# Redesigning a nanobody against a YD repeat-containing protein

The target was a YD repeat-containing protein from Thermoactinomycetaceae.

Target sequence: MKYEELVEHLDSGREIEFTYKGKGYSITNTQDGFSFCAKEEDSQDYPTYSELLRSIRIDRMTLKDIWESVEIDQIY

Starting nanobody, numbered sequentially along the chain: DVQLVESGGGLVQPGGSLRLSCAASGRTFSIYDAGWFRQAPGKEREFIGAIDGDGRSTYYALSEKGRFTISRDNSKNTLYLQMNSLRPEDTAVYYCAADLAGVDLTDEAAYWGQGTLVTVSS

A model of the two together, with the target as the first chain:
């Protein structure tokens, strides 16, 4: 899945679960925006998916930086 | 692919106002963050500010003193820059730029317009 497709899914209101280096992550909708959660960690909330995508770091990289190395587990 | 075309530049007196437009075509504009840069003669291109694809979050360069407002109308695929209280030092070529959501908008943005000249002169 290309990064552009991730952006299109989030823009359409879809929720996504993915795996990166054996760890699970989710991007979910909230009443006022979007939430990012790594397995067994507290969630982080953002007003827009753009701000979420720009702010989140995994291994000090953005989701765009790592996206070729993720596996999509589920899209709701 | 996205094509961007700026308009609305021209000659304006100091203290005046001007609204620039940036028309986007090609792909759904709402998945792109978009923003404005300017380049005065002999200077590096300078970031002004940006707005998220859905129009809900904006951010501006710290050097902007609240004279400029960025907005967008996704029903028209158009980005705007409202400039008030213009000064001669605002004279520059103004560019719109866009990139997919998920990165800060920088000089490395994927899509650029050709620019529109704003001249502020008495």

All structures and binding changes here were predicted by computer, not measured in the lab.

## Trial 1: G53S, V103A, A109G

G53S, V103A and A109G together left predicted binding about the same. In the binder's CDR2, S53 gained a hydrogen bond to target Y49. In CDR3, A103 only grazed target R54 and position 109 stayed out of contact, while binder D104 lost its salt bridge to R54. Gains and losses may have cancelled, and the starting design remained the baseline.

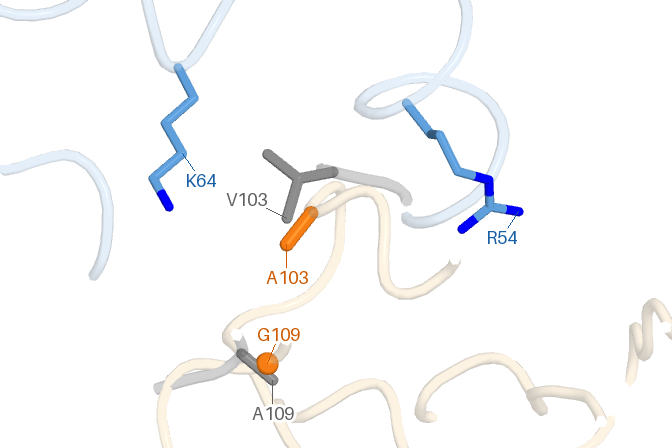
V103A and A109G with target R54 and K64, showing old side chains in gray, new ones in orange and target residues in blue. In every panel, a dashed line is a polar contact in that particular model; the text goes by what most predictions agree on, which may be fewer bonds.

## Trial 2: R27K, G53N

The complex with R27K and G53N was predicted to be tighter than the baseline's. In CDR1, lysine kept the salt bridge to target E4 but lost the one to E8. Where glycine had made no lasting contact, binder N53 hydrogen-bonded to target Y49 and S50 and rested against Y49. That plausibly outweighed the hydrogen bonds lost by binder S30 and D52, though neither change was tested alone. Both were carried forward.

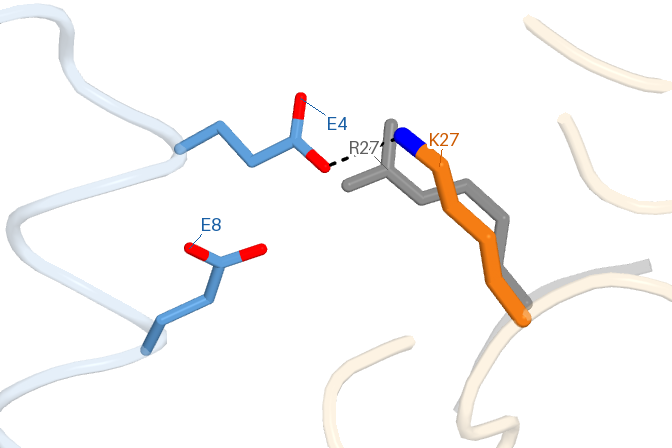
R27K with target E4 and E8.

## Trial 3: L100R, A101T

The L100R/A101T mutant showed greatly diminished predicted binding. In the baseline's CDR3, L100 lay against target Y3 and E4, and A101 made a backbone hydrogen bond to Y3. The mutant could not be placed reliably on the target, so a dislike of polar side chains here is only a guess.

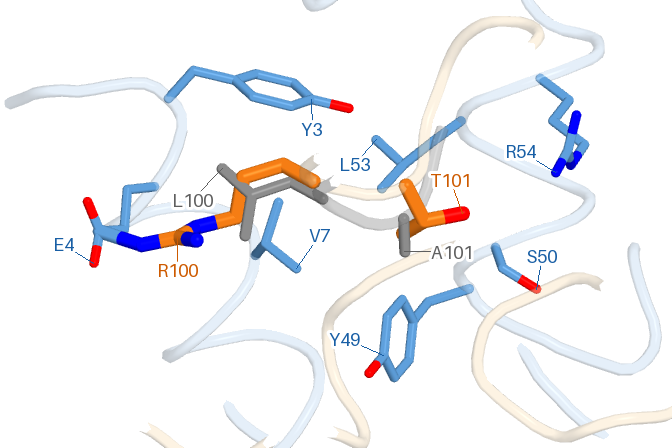
L100R and A101T with target residues including Y3, E4, Y49 and S50.

## Trial 4: S30R

Against this target, S30R made for a better predicted binder. The CDR1 serine had only brushed target D11 and Y49, whereas arginine lay against D11 and formed a salt bridge with it. A longer, positive side chain apparently suited this acidic helix. S30R joined the baseline.

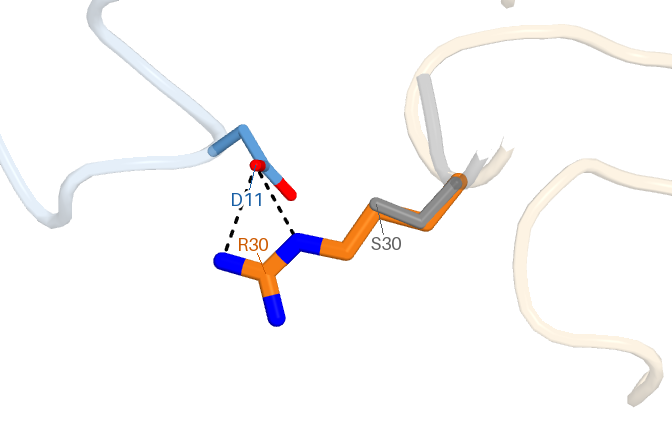
S30R with target D11.

## Trial 5: D52E, A101V

For D52E with A101V, the computed verdict was no real change. In CDR2, the longer glutamate turned a marginal contact with target R54 into a salt bridge. Binder V101 kept the backbone bond to target Y3 and the contact with S50, trading Y49 for V7. The added salt bridge brought no evident net benefit, and neither change was kept.

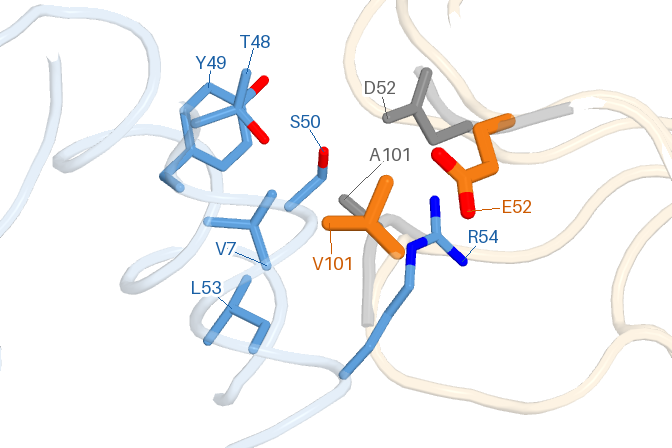
D52E and A101V with target residues including V7, Y49, S50 and R54.

## Trial 6: D33E, A101L

The predicted effect of D33E and A101L was much weaker binding. In the binder's CDR1, E33 kept the salt bridge to target R54 but lost aspartate's hydrogen bond to S50. Binder L101 had the same partners as alanine, target Y3, Y49 and S50. The missing bond, or crowding from two longer side chains, could have been responsible.

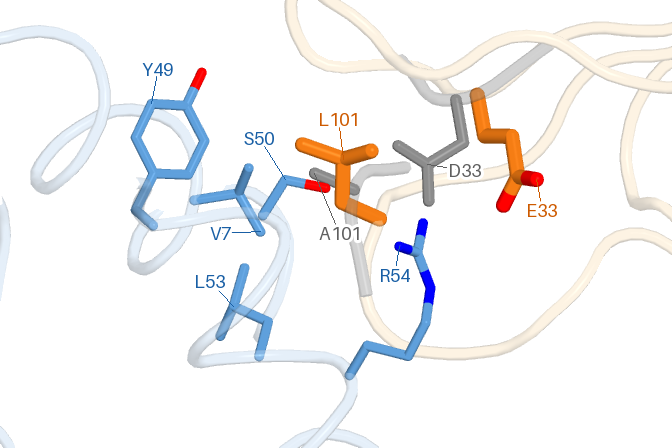
D33E and A101L with target residues including Y49, S50 and R54.

## Trial 7: G102R

With G102R, the modelled complex was far looser than the baseline's. This CDR3 glycine had skimmed target Y3, S50, L53 and R54. Arginine instead lay against target K64, and binder V103 lost its own contact with that lysine. Repulsion between the two positive charges may have added to the cost of replacing a tiny, flexible residue.

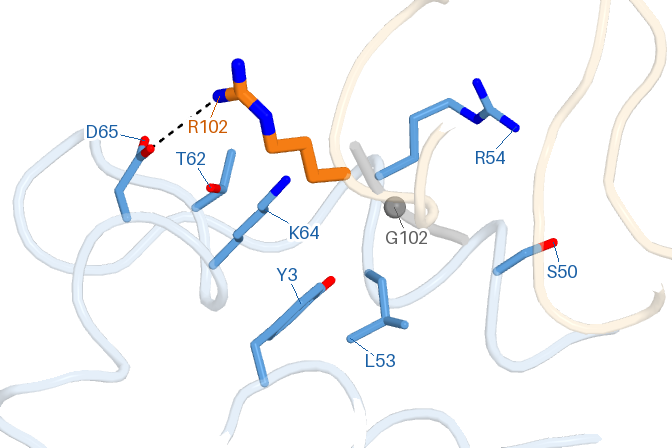
G102R with target residues including Y3, R54 and K64.

## Trial 8: I31V, Y32W, G102T

In the I31V/Y32W/G102T mutant, predicted binding was sharply diminished. In the baseline's CDR1, I31 had sat against target V7 and D11, and Y32 had lightly touched E4. No dependable arrangement emerged for the mutant, so contacts cannot explain the result, though losing binder G102 had already proved costly in trial 7.

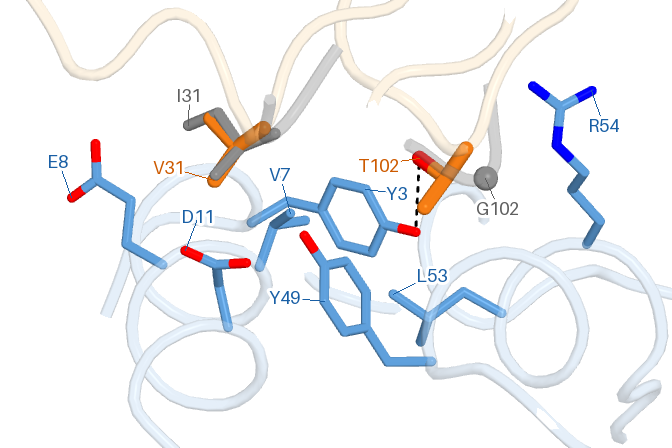
I31V and G102T with target residues including Y3, V7, D11 and L53.

## Trial 9: R56L, G102M

R56L with G102M made for a worse predicted binder. In the binder's CDR2, R56 had hydrogen-bonded to the backbone of target P47 and leaned on T48. Neither the leucine nor the new methionine held any contact. The binder also shifted, and its A101 lost the backbone bond to target Y3. New salt bridges from binder K27 and D99 to target E8 and K64 evidently did not compensate.

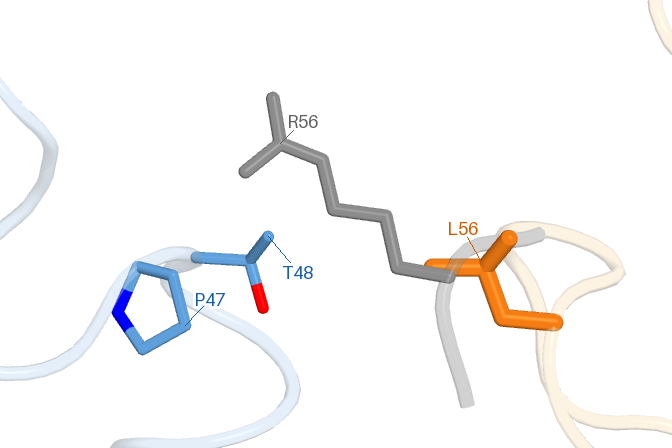
R56L with target P47 and T48.

## Trial 10: N53F, R56Q

The N53F/R56Q pair was computed to be strongly detrimental. Binder F53 covered target T48, Y49 and S50 but could not supply asparagine's side-chain hydrogen bonds, and Q56 lost arginine's hold on target P47 and T48. Binder A101 also lost its bond to target Y3. Extra packing seemed a poor substitute for these polar contacts.

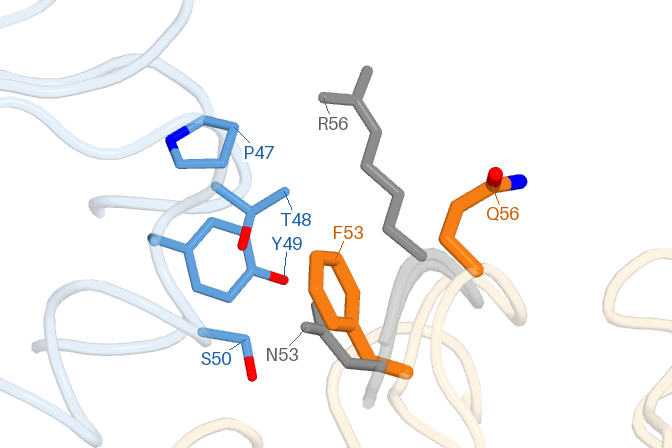
N53F and R56Q with target P47, T48, Y49 and S50.

## Trial 11: N53W, A101V

The expected effect of N53W and A101V was much weaker binding. Tryptophan lost asparagine's hydrogen bonds to target Y49 and S50 and found no replacement, while valine kept alanine's contacts. Since A101V had been tolerated in trial 5, N53W was the likelier cause.

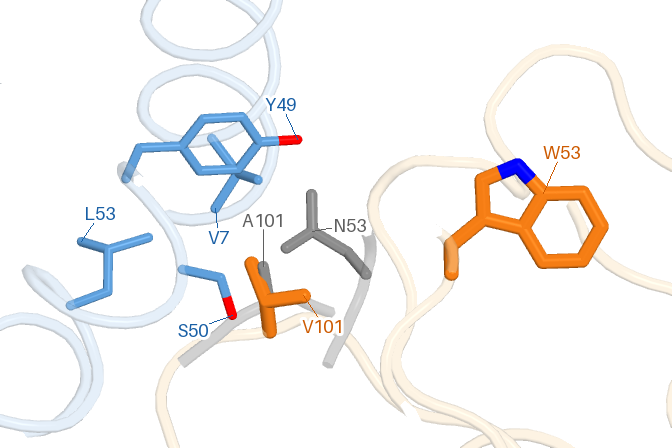
N53W and A101V with target V7, Y49, S50 and L53.

## Trial 12: I31M, L100F

The complex bearing I31M and L100F was predicted to be much looser. Binder M31 kept isoleucine's contacts with target V7 and D11 and added E8, while F100 met target Y3 and E4 just as leucine had. The contacts do not explain this drop.

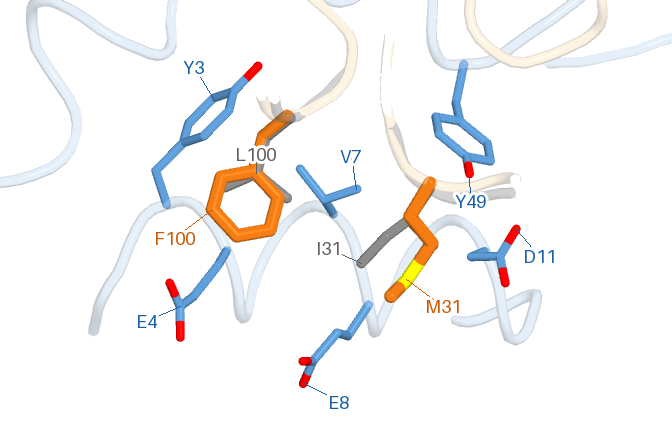
I31M and L100F with target residues including Y3, E4, V7, E8 and D11.

## Trial 13: V103Y

The V103Y mutant had greatly diminished predicted binding. In CDR3, tyrosine touched target Y3 and K64 as valine had, but binder L100 lost its contact with Y3. Elsewhere, binder S57 gained a hydrogen bond to target E51. With these neighbours in the loop, the larger ring may have disturbed the packing around Y3.

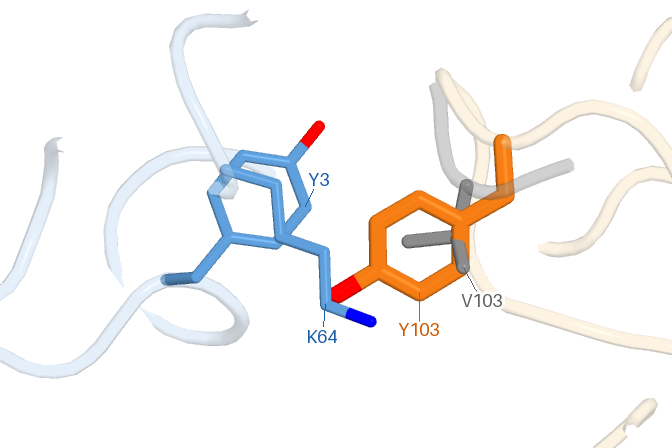
V103Y with target Y3 and K64.

## Trial 14: R30L, N53V, G102V

R30L, N53V and G102V made for a far worse predicted binder, with no trustworthy placement on the target. These hydrophobic replacements removed the charge that paired with target D11, the amide that bonded to Y49 and S50, and the CDR3 glycine. Any of the three could have mattered.

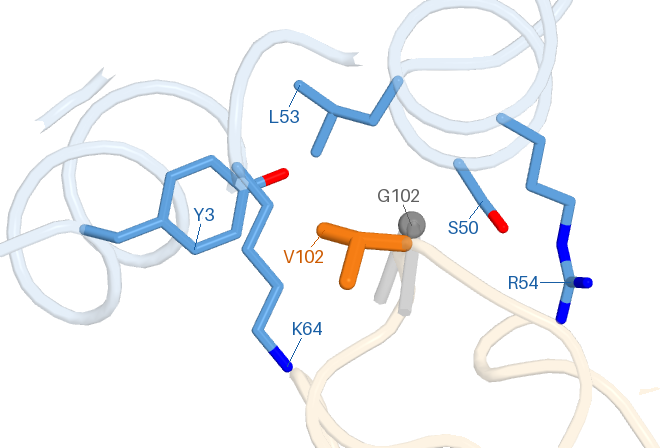
G102V with target Y3, S50, L53, R54 and K64.

## Trial 15: R56M, V103Y

For R56M with V103Y, the computed verdict was a large loss. Methionine gave up arginine's contacts with target P47 and T48. Binder Y103 hydrogen-bonded to target K64 and lay against it, but lacked valine's contact with Y3. V103Y alone had already done badly on this baseline, so R56M's share was unclear.

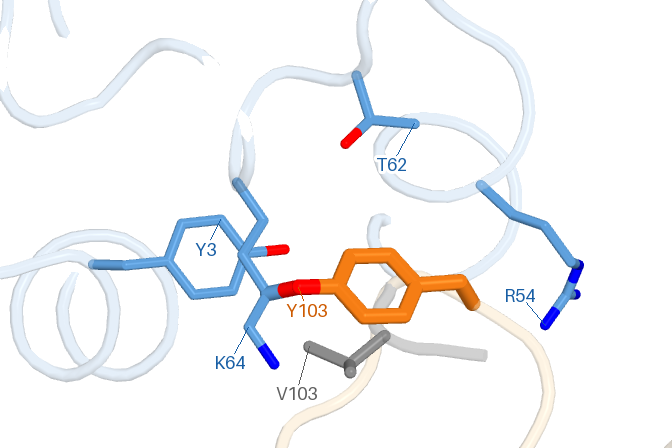
V103Y with target Y3, R54, T62 and K64.

## Trial 16: R56F, G102E, D104F

R56F, G102E and D104F were predicted to weaken binding greatly. Neither phenylalanine engaged the target, so the contacts with its P47 and T48 were lost again. Binder E102 made a backbone hydrogen bond to target R54 and took over binder V103's contact with K64, but sat near target D65. Repulsion between those two acids may have contributed.

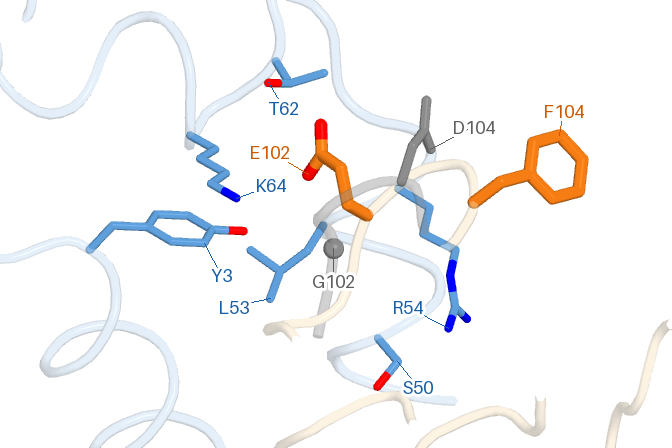
G102E and D104F with target residues including R54, T62 and K64.

## Trial 17: S57N, L100K, V103P

With S57N, L100K and V103P, the modelled complex was far looser. Position 57 in CDR2 still only grazed target E51. Binder K100 kept only target E4, and P103 lay against target T62 and K64. Both CDR3 positions had thus let go of target Y3, which suggests that hydrophobic cover on that ring mattered.

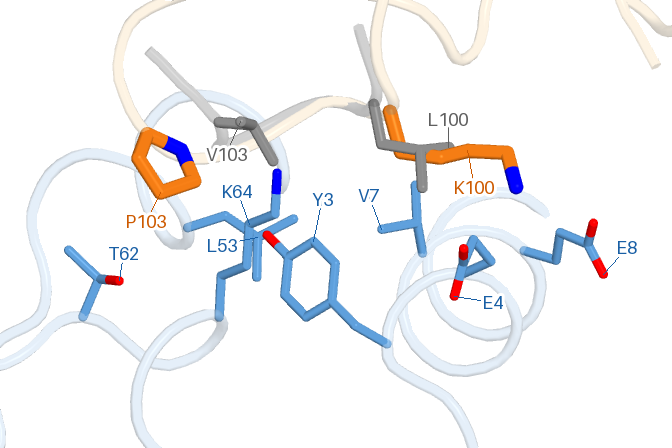
L100K and V103P with target residues including Y3, E4, T62 and K64.

## Trial 18: V103F, D104E

The V103F/D104E mutant showed sharply reduced predicted binding. Binder F103 retained valine's partners, target Y3 and K64, and E104 lost only a faint contact with target R54. The contacts explain little, although the result echoed the aromatic change in trial 13.

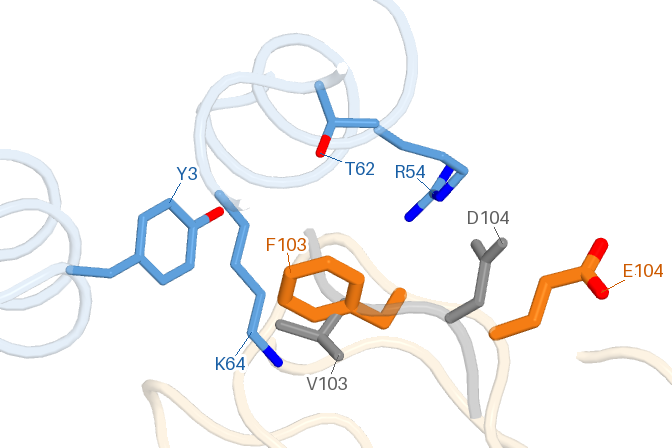
V103F and D104E with target Y3, R54, T62 and K64.

## Trial 19: D99W, A101V, V103Y

D99W, A101V and V103Y, all in CDR3, made for a far better predicted binder, and all were kept. Position 99 had no lasting target contact before or after. Binder V101 kept the backbone bond to target Y3 and the contact with S50, exchanging Y49 for L53. Binder Y103, like valine, met target Y3 and K64.

Elsewhere, binder K27 gained a salt bridge to target E8, Y32 a hydrogen bond to target E4, and D52 packing against target R54. Binder N53 lost its bond to target Y49, and R56 its packing against target T48.

V103Y had been harmful alone, and A101V had brought no gain in earlier pairings. Perhaps W99 reshaped the loop so that both fitted, but no variant isolated it, and the credit belongs to the combination.

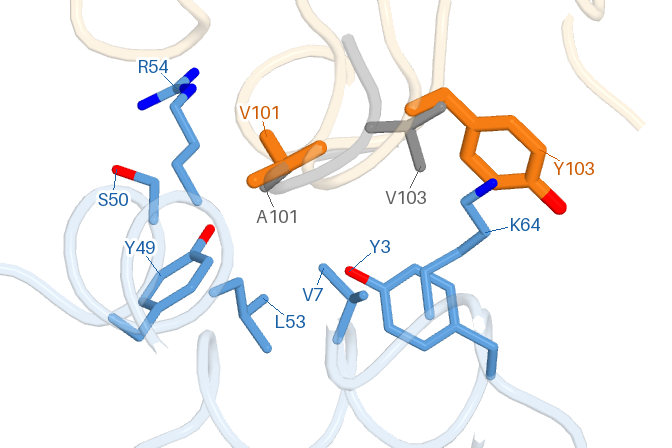
A101V and V103Y with target residues including Y3, S50, L53 and K64.

## What this target wants from a binder

The best design came from trial 19. It carried R27K, S30R, G53N, D99W, A101V and V103Y, and was predicted to bind far better than the start, with a confidently modelled interface.

Final sequence: DVQLVESGGGLVQPGGSLRLSCAASGKTFRIYDAGWFRQAPGKEREFIGAIDNDGRSTYYALSEKGRFTISRDNSKNTLYLQMNSLRPEDTAVYYCAAWLVGYDLTDEAAYWGQGTLVTVSS

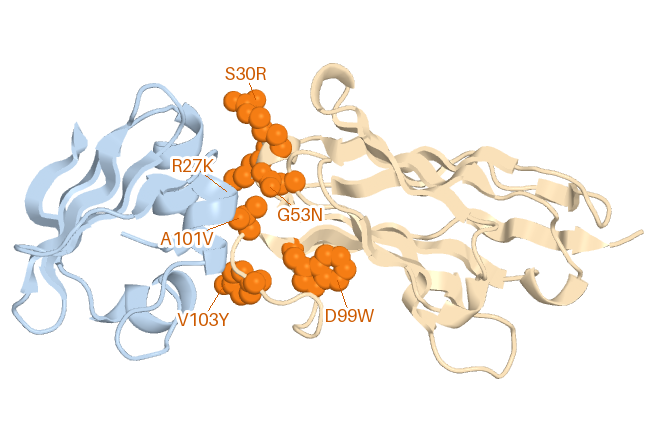
The final complex, with the target pale blue, the binder pale orange and side chains that differ from the start as orange spheres.

Along the target's acidic helix, the predictions favored positive side chains in CDR1: K27 against target E4 and E8, and R30 against target D11. Binder I31 added packing on target V7 and D11, and Y32 a hydrogen bond to target E4.

Around target S50 and R54, they favored short polar side chains. Binder D33 and D52 paired with R54, and N53 hydrogen-bonded to both target residues.

Around target Y3, they favored hydrophobic CDR3 packing from L100 and V101, with glycine retained at 102. Position 103 took valine in the earlier loop, and tyrosine succeeded only alongside W99 and V101.

The predictions argued against replacing binder G102 or adding an aromatic ring at 103 by itself. Designs that replaced binder L100 or R56, or put a hydrophobic residue at 53, also fared worse every time, although those changes always came with others.